Client: What is the target, and where does the antibody sit?

Consultant: It is a thioredoxin from Comamonadaceae. The site combines acidic loops, an exposed tryptophan and neighbouring helices and strands. Every structure and binding outcome here is a prediction, with nothing measured.

Client: The target sequence is: MSSNPSEASVLQVVCLCADWCHNCRAYQPLFESLQRQFDGAARFAWIDIEDESEVLADIEVENFPTLLLMRGPTPLFLGPVTPQPGVLVQLVQTALDGRLPALTAAAECALAVRVHDHLAQLQN

The starting antibody Fv is: VH: EVQLVESGGGLVQPGGSLRLSCAASGFTSNRKTFHWVRQAPGKGLEWVASIYLGRDVKSYADSVKGRFTISADTSKNTAYLQMNSLRAEDTAVYYCARRGPGSPPRGFDYWGQGTLVTVSS VL: DIQMTQSPSSLSASVGDRVTITCRASQSVYFRFAWYQQKPGKAPKLLIYSYSNLHSGVPSRFSGSRSGTDFTLTISSLQPEDFATYYCQQSFYADKILYTFGQGTKVEIK

Here is the predicted structure of the unmutated complex.
Amino acid sequence: MSSNPSEASVLQVVCLCADWCHNCRAYQPLFESLQRQFDGAARFAWIDIEDESEVLADIEVENFPTLLLMRGPTPLFLGPVTPQPGVLVQLVQTALDGRLPALTAAAECALAVRVHDHLAQLQN
Amino acid sequence: EVQLVESGGGLVQPGGSLRLSCAASGFTSNRKTFHWVRQAPGKGLEWVASIYLGRDVKSYADSVKGRFTISADTSKNTAYLQMNSLRAEDTAVYYCARRGPGSPPRGFDYWGQGTLVTVSS
Amino acid sequence: DIQMTQSPSSLSASVGDRVTITCRASQSVYFRFAWYQQKPGKAPKLLIYSYSNLHSGVPSRFSGSRSGTDFTLTISSLQPEDFATYYCQQSFYADKILYTFGQGTKVEIK
């Protein structure tokens, strides 16, 4: 029915990665650290694009790791990242502060909707 | 119902070859990974090989590298394990496995029933 | 490469006992760690993923924890259906794709 406004406002930080990617495997310690640092402020999710490839159906993600930041089905950031703690902390904080404008490209919006629905199904 | 069904096991002489199949059903067509895990009689689990079809990446345990080849046919939702130069120590039940969807990353949620390979003279 | 060492190799216990199984990784595997249960003649079943998350349908008497490279599976009150062999598994190893299982811990009825 209607969504809960407080649930719709929760920032989700999603890593798109694959087991075969060395940089993804090396990134995991940083992602775990970010999750601890922002516990209670943002939700963190890790999606393996080989196991859950249906979520990428209409977007080409060529570089990994790639982060997707979103509030509900609304994307705020989509792009490859380097494993630099300071850059990632600043990005998440900027999103939490409401200083990342919504992305409007159709493919990015569709990806965020699919990721949002996918993660919601996992919680049921 | 989500299923993995292995087939192709049997008795083979040392130095021989055998091809195993793992048919997946009930999964989404976009799932692109398969894993093989074996268990020798009375022993523990040993990972053998994995395939990631999205980027056509294959990985093997050192014990089978150069002798085993993993492949898959997405149109049939089936993975294969070609086993060449078989040795007595390759005698095992071979399981096909897949990870389920999820965050944080899952272990192997889905397993087939296994198929027995016996290598003896 | 990475070694996963389980302790003990076997144990005998009674229904109702608290059972603890330990798995030590030779290097950090962070959250890429799982526990499996296997009964004779059956495929393994996933119990715990990401070292502490219960897989769907797993009874709450099972729990997992981590302290550095030491991982623990606990069964708070052993039930008849819990007599089985338990395996730990890592899936992290950053140098290459590698999945490593521990050697197993057999839990037997006393």

Consultant: Numbering runs sequentially along each chain, without an antibody scheme. HC and LC mark the binder's heavy and light chains; unmarked residues belong to the target.

Client: What do HC R55D and LC Y30F do?

Consultant: Predicted affinity is lower than for the start, which remains the working design. HC Arg55 in CDR-H2 lies against Trp20 and hydrogen-bonds to Val61's backbone. Aspartate loses that bond and brings negative charge near Glu50, a plausible penalty. LC Phe30 keeps the tyrosine's contact with Pro29.

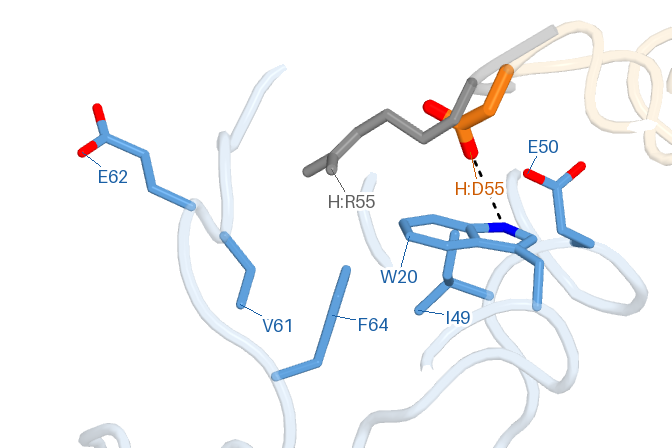
HC R55D near Trp20, Glu50 and Val61, with the old side chain gray, the new orange and target residues blue. These views use one predicted model apiece and draw its polar contacts as dashes; the text counts only contacts that most of the models share.

Client: And HC L53G with LC F31K?

Consultant: They are predicted to impair binding. HC Gly53 loses the backbone hydrogen bond to Glu50. In CDR-L1, lysine gives up the phenylalanine's contact with Gln28 and pairs with Glu32, but approaches the positive Arg36. LC Arg66 loses its own Glu32 salt bridge, so one pairing merely replaces another.

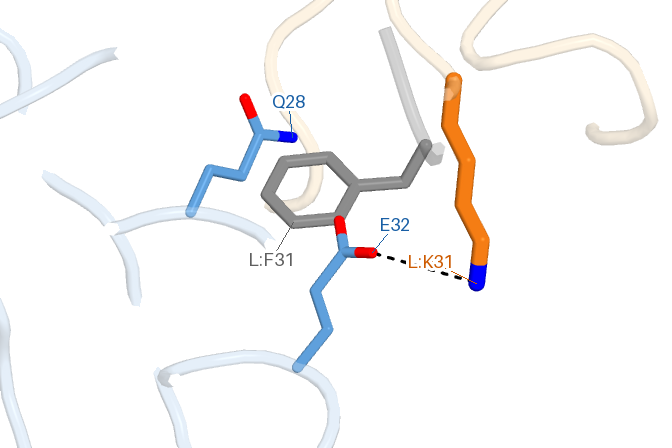
LC F31K beside Gln28 and Glu32.

Client: What about HC V57L and HC R99Y?

Consultant: Predicted affinity is much lower. HC Arg99 in CDR-H3 forms salt bridges with Asp19, Asp48 and Asp51. Tyrosine hydrogen-bonds to Asp19 but cannot offset that clustered charge. This is the likelier cause, since HC Leu57 meets Trp20 as valine does.

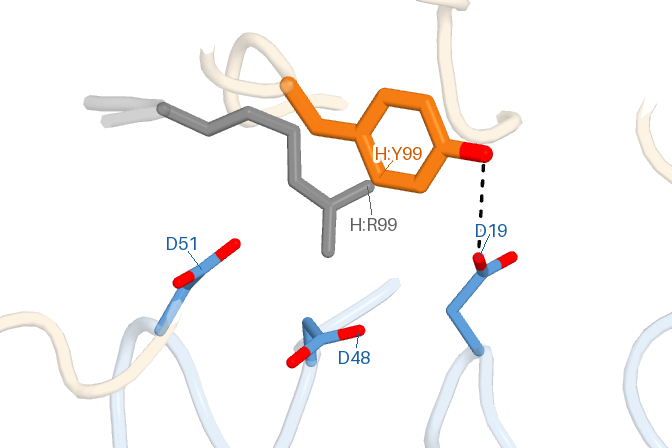
HC R99Y among Asp19, Asp48 and Asp51.

Client: How do HC T28V and LC Y30L fare?

Consultant: Predicted affinity is about the same, and neither is kept. HC Thr28 only grazes Glu54, so valine has little to lose. LC Leu30 covers Pro29 as tyrosine does, suggesting that an aromatic ring is unnecessary there.

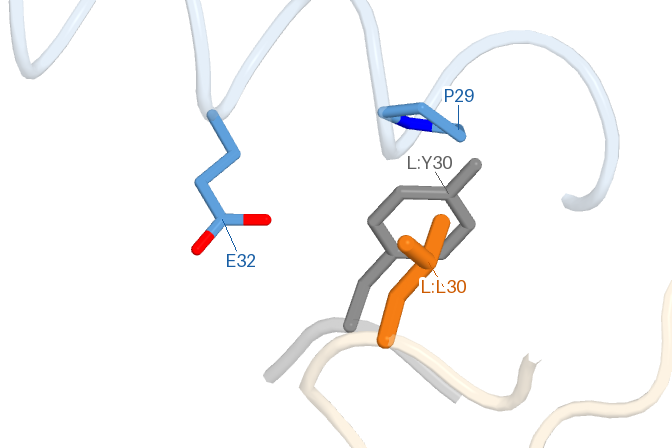
LC Y30L near Pro29 and Glu32.

Client: What happens with HC R31K and LC A94I?

Consultant: This mutant is predicted to improve binding and becomes the working design. HC Lys31 preserves the hydrogen bond to Asp51's backbone. In CDR-L3, LC Ile94 loses a backbone bond to His22, keeps the one to Arg25, and rests against Arg25 and Ala26. That extra nonpolar contact may help, though neither mutation appears alone.

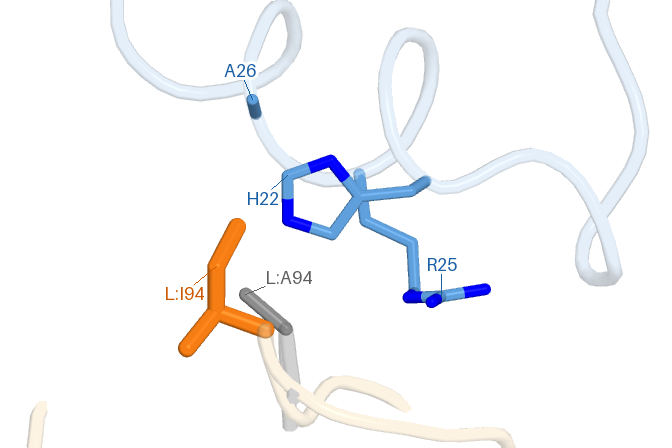
LC A94I beside His22, Arg25 and Ala26.

Client: And HC L53Q, HC R55Q and LC F92M?

Consultant: Predicted affinity is lower. HC Gln53, like the leucine, hardly reaches Glu50. HC Gln55 stays against Trp20 but loses the arginine's hydrogen bond, now to Glu62's backbone. LC Phe92 lies against Arg25 and Gln28, whereas methionine only brushes Gln28, perhaps lacking the ring's broad face.

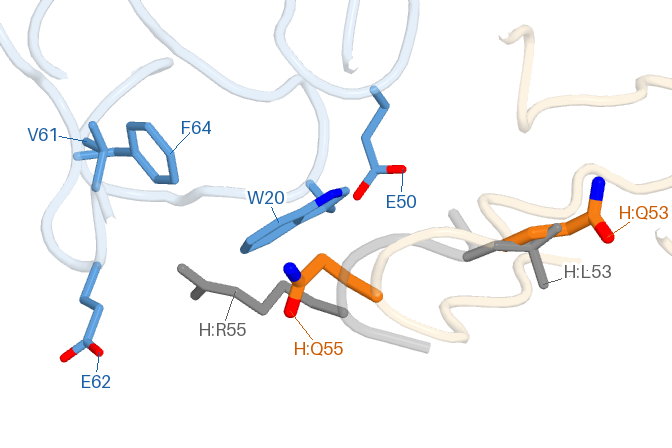
HC R55Q and HC L53Q near Trp20, Glu50 and Glu62.

Client: What of LC Y30N with LC K96L?

Consultant: Predicted affinity is higher, so both join the working design. LC Asn30 keeps the tyrosine's Pro29 contact but drops Glu32, and LC Leu96 remains as marginal to Arg25 as the lysine. These contacts don't explain the gain. Elsewhere, LC Phe92 picks up Asp19 and Cys24, and HC Asn30 gains a backbone bond with Ser53.

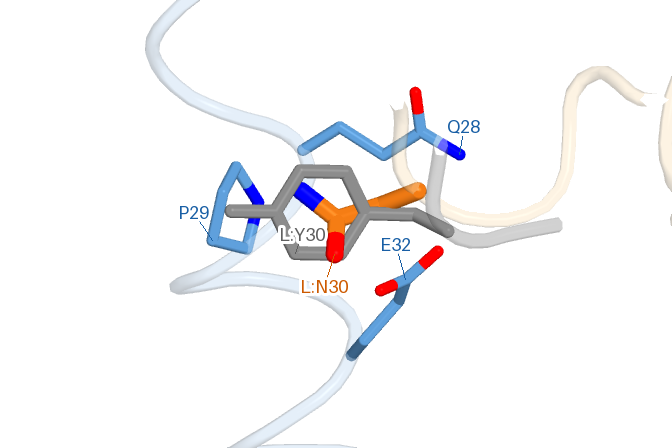
LC Y30N near Gln28, Pro29 and Glu32.

Client: How about HC Y52F, HC S103Y and LC L96K?

Consultant: Together they are predicted to impair binding. HC Phe52 retains the contacts with Asp19, Trp20 and Glu50, and LC Lys96 stays peripheral. HC Tyr103 spreads across Phe31, Gln35 and Phe44, but loses the serine's hydrogen bond to Trp46's backbone. HC Pro105 also leaves Trp46.

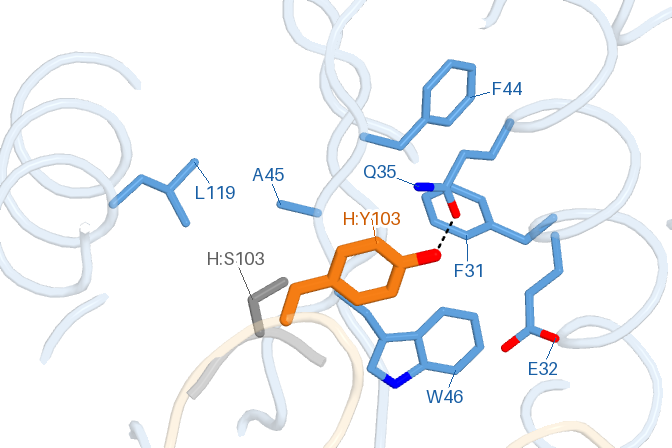
HC S103Y among Phe31, Gln35, Phe44 and Trp46.

Client: And HC K32Y, LC F92E and LC I94W?

Consultant: Predicted affinity is far lower, and the complex cannot be modelled reliably, so new contacts are unknown. HC Lys32 normally lies along Glu50 and Ser53. Glutamate would put negative charge where LC Phe92 meets Asp19 and Trp46, and tryptophan might crowd His22 and Ala26. Any could be responsible.

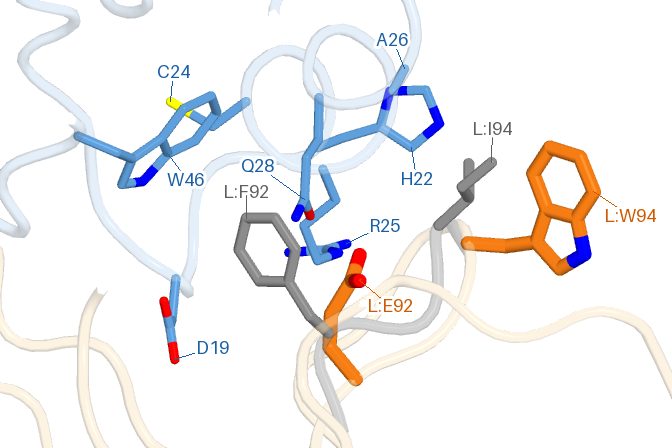
LC F92E and LC I94W laid onto the earlier design's pose, near Asp19, His22, Ala26 and Trp46.

Client: What about HC Y52H, HC R55V and LC F31N?

Consultant: These are predicted to impair binding severely, with no trustworthy placement on the target. HC Tyr52 and HC Arg55 both contact Trp20 and Glu50, so shrinking them together may uncover that patch. LC Phe31 has little contact to lose in this design.

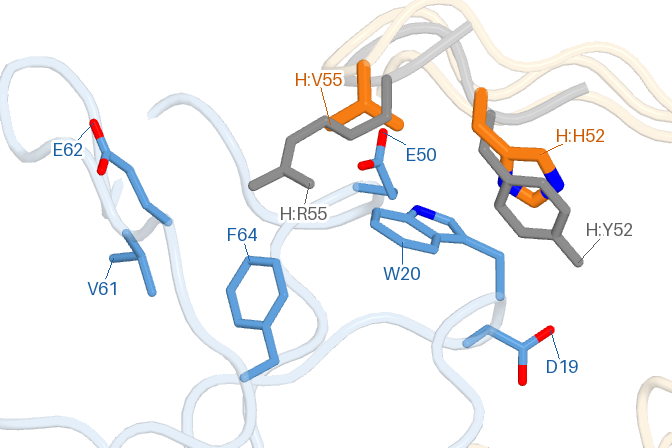
HC R55V and HC Y52H near Asp19, Trp20 and Glu50.

Client: What do HC Y52F and HC S103Y do on their own?

Consultant: Predicted affinity is much lower. HC Phe52 again keeps its neighbours, while HC Tyr103 trades the Trp46 backbone bond for one to Gln35. LC Phe92 also loses Asp19, Cys24 and Gln28. The earlier setback therefore doesn't require LC L96K, although these two mutations remain unseparated.

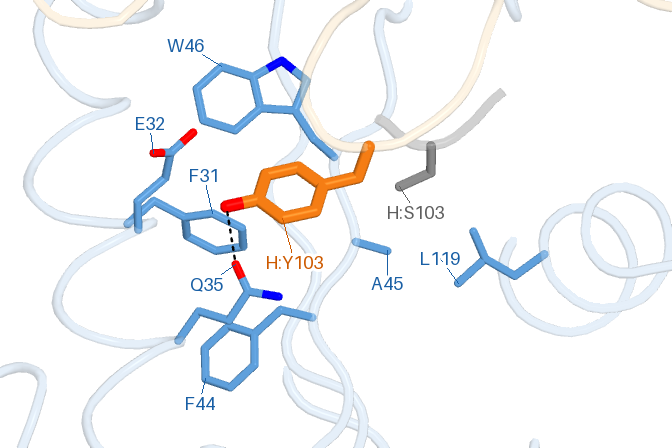
HC S103Y near Phe31, Gln35 and Trp46.

Client: And HC P101S, HC S103Y and HC P104N?

Consultant: This combination is predicted to improve binding and is carried forward. HC Ser101 exchanges proline's Leu122 contact for a hydrogen bond to Glu52, and HC Asn104 bonds to Gln35 where proline has no lasting contact. HC Tyr103 now lies against Arg43, Ala45, Leu119 and Leu122, bonds to Gln12, and pairs backbone to backbone with Trp46. Removing the prolines may let CDR-H3 seat the ring differently, though this mutant also retains HC Tyr52.

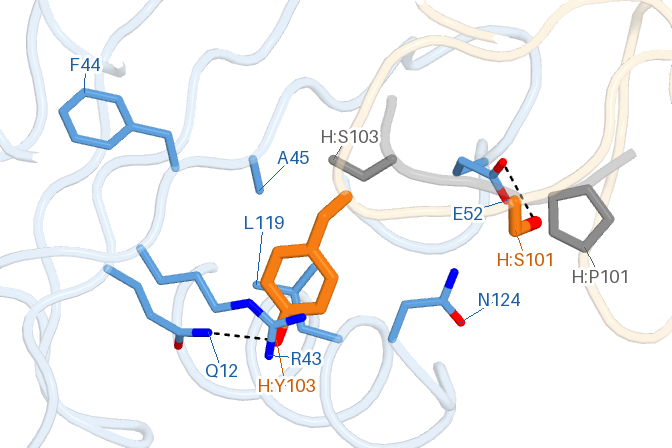
HC S103Y and HC P101S near Gln12, Arg43, Glu52 and Leu119.

Client: How do HC R55W and LC Y99N compare?

Consultant: Predicted affinity is essentially unchanged, so the working design stands. HC Trp55 keeps the arginine's Trp20 and Glu50 contacts and adds Ile49 and Phe64, while LC Asn99 loses the tyrosine's hydrogen bond to Asp19. Gain and loss may cancel, and positive charge seems dispensable at HC 55.

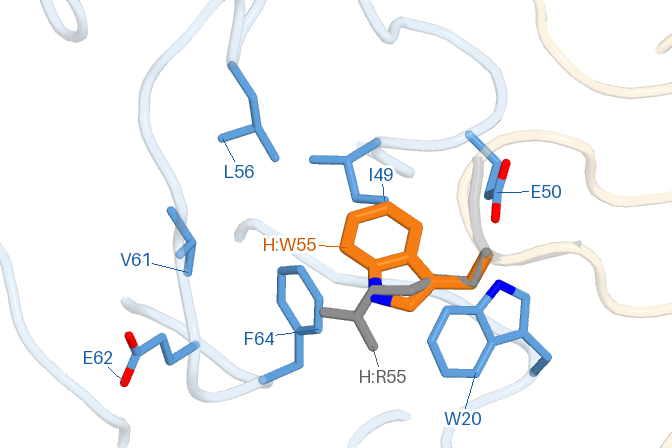
HC R55W among Trp20, Ile49, Glu50 and Phe64.

Client: What about HC Y52V, HC N104S and LC Y49F?

Consultant: Predicted affinity is far lower. HC Val52 keeps Glu50 but no longer reaches Asp19 or Trp20. HC Ser104 loses the hydrogen bond to Gln35, and LC Phe49, in the framework, lacks the hydroxyl that bonds to Asn124. Each removes something, so the cost may be shared.

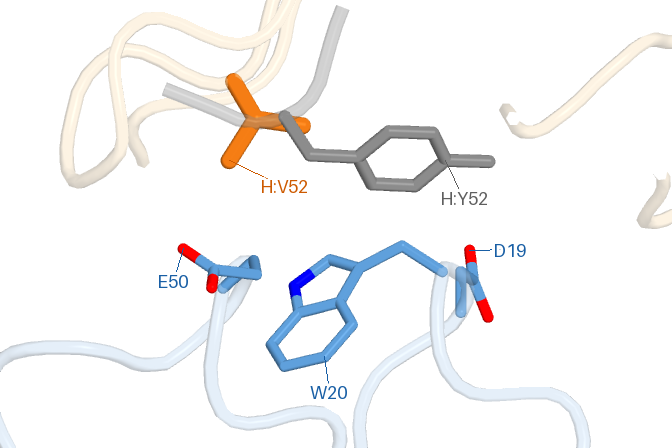
HC Y52V beside Asp19, Trp20 and Glu50.

Client: And HC G54D with LC F31L?

Consultant: Predicted binding hardly changes, and neither is adopted. HC Asp54 keeps glycine's backbone bond to Glu50 and adds contact there, perhaps offsetting the like charges. LC Leu31 touches Glu32 in place of Gln28, the target's Phe31 and Trp46.

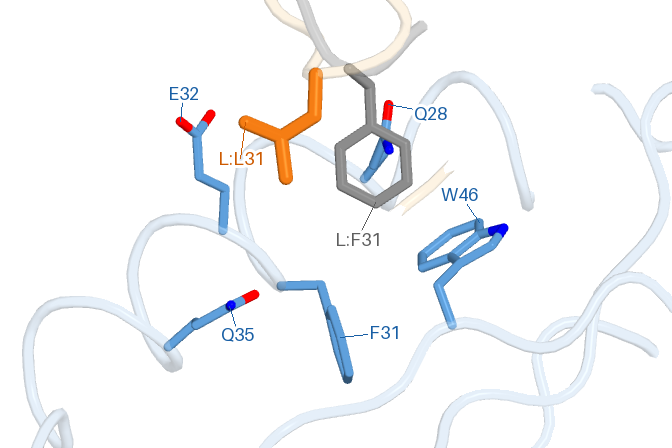
LC F31L near the target's Gln28, Phe31, Glu32 and Trp46.

Client: What do HC G54F, LC F92L and LC D95L do?

Consultant: They are predicted to impair binding and are left out. HC Phe54 adds contact with Ile49, Glu50 and Ser53, but HC Asn30 loses backbone bonds to Ser53. LC Leu92 forfeits the phenylalanine's whole patch, from Asp19 to Trp46, a likely cost. LC Leu95, like the aspartate, only skims Arg25.

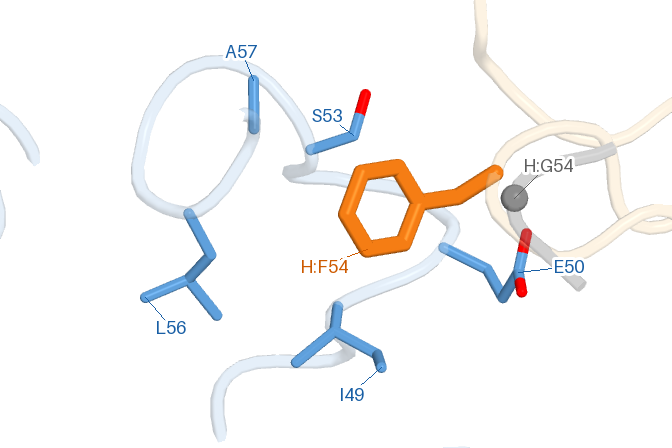
HC G54F beside Ile49, Glu50 and Ser53.

Client: Which design is best overall?

Consultant: The one carrying HC R31K, P101S, S103Y and P104N with LC Y30N, A94I and K96L. Its predicted affinity is far higher than the start's, and its interface is modelled with confidence: VH: EVQLVESGGGLVQPGGSLRLSCAASGFTSNKKTFHWVRQAPGKGLEWVASIYLGRDVKSYADSVKGRFTISADTSKNTAYLQMNSLRAEDTAVYYCARRGSGYNPRGFDYWGQGTLVTVSS VL: DIQMTQSPSSLSASVGDRVTITCRASQSVNFRFAWYQQKPGKAPKLLIYSYSNLHSGVPSRFSGSRSGTDFTLTISSLQPEDFATYYCQQSFYIDLILYTFGQGTKVEIK

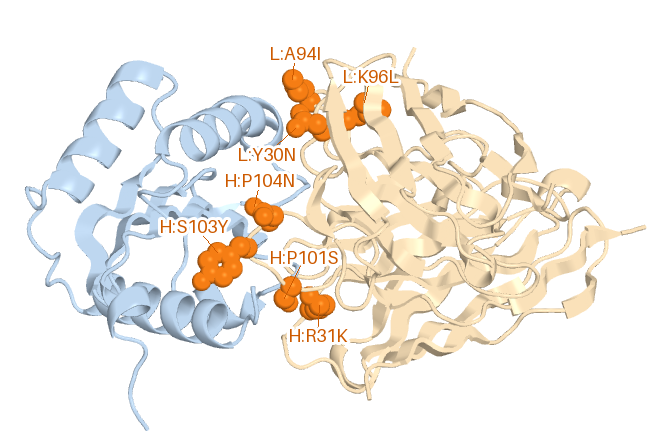
The final complex, with the target pale blue, the binder pale orange and side chains differing from the start as orange spheres.

Client: So what does this target want from a binder?

Consultant: The predictions favor arginine at HC 99 against Asp19, Asp48 and Asp51, with CDR-H1 and CDR-H2 backbones bonding to Glu50 and Ser53. They favor tyrosine at HC 52 and a large side chain, arginine or possibly tryptophan, at HC 55 over Trp20. On the helix carrying Arg25, they prefer phenylalanine at LC 92 and isoleucine at LC 94. Tyrosine at HC 103 is favored in the company of polar HC Ser101 and HC Asn104, with the Trp46 backbone bond intact.

They argue against removing the charge at HC 99, shrinking HC 52 or HC 55, replacing LC Phe92, or adding bulk at the expense of backbone bonds. Because the mutations come in groups, each single-position preference remains an inference.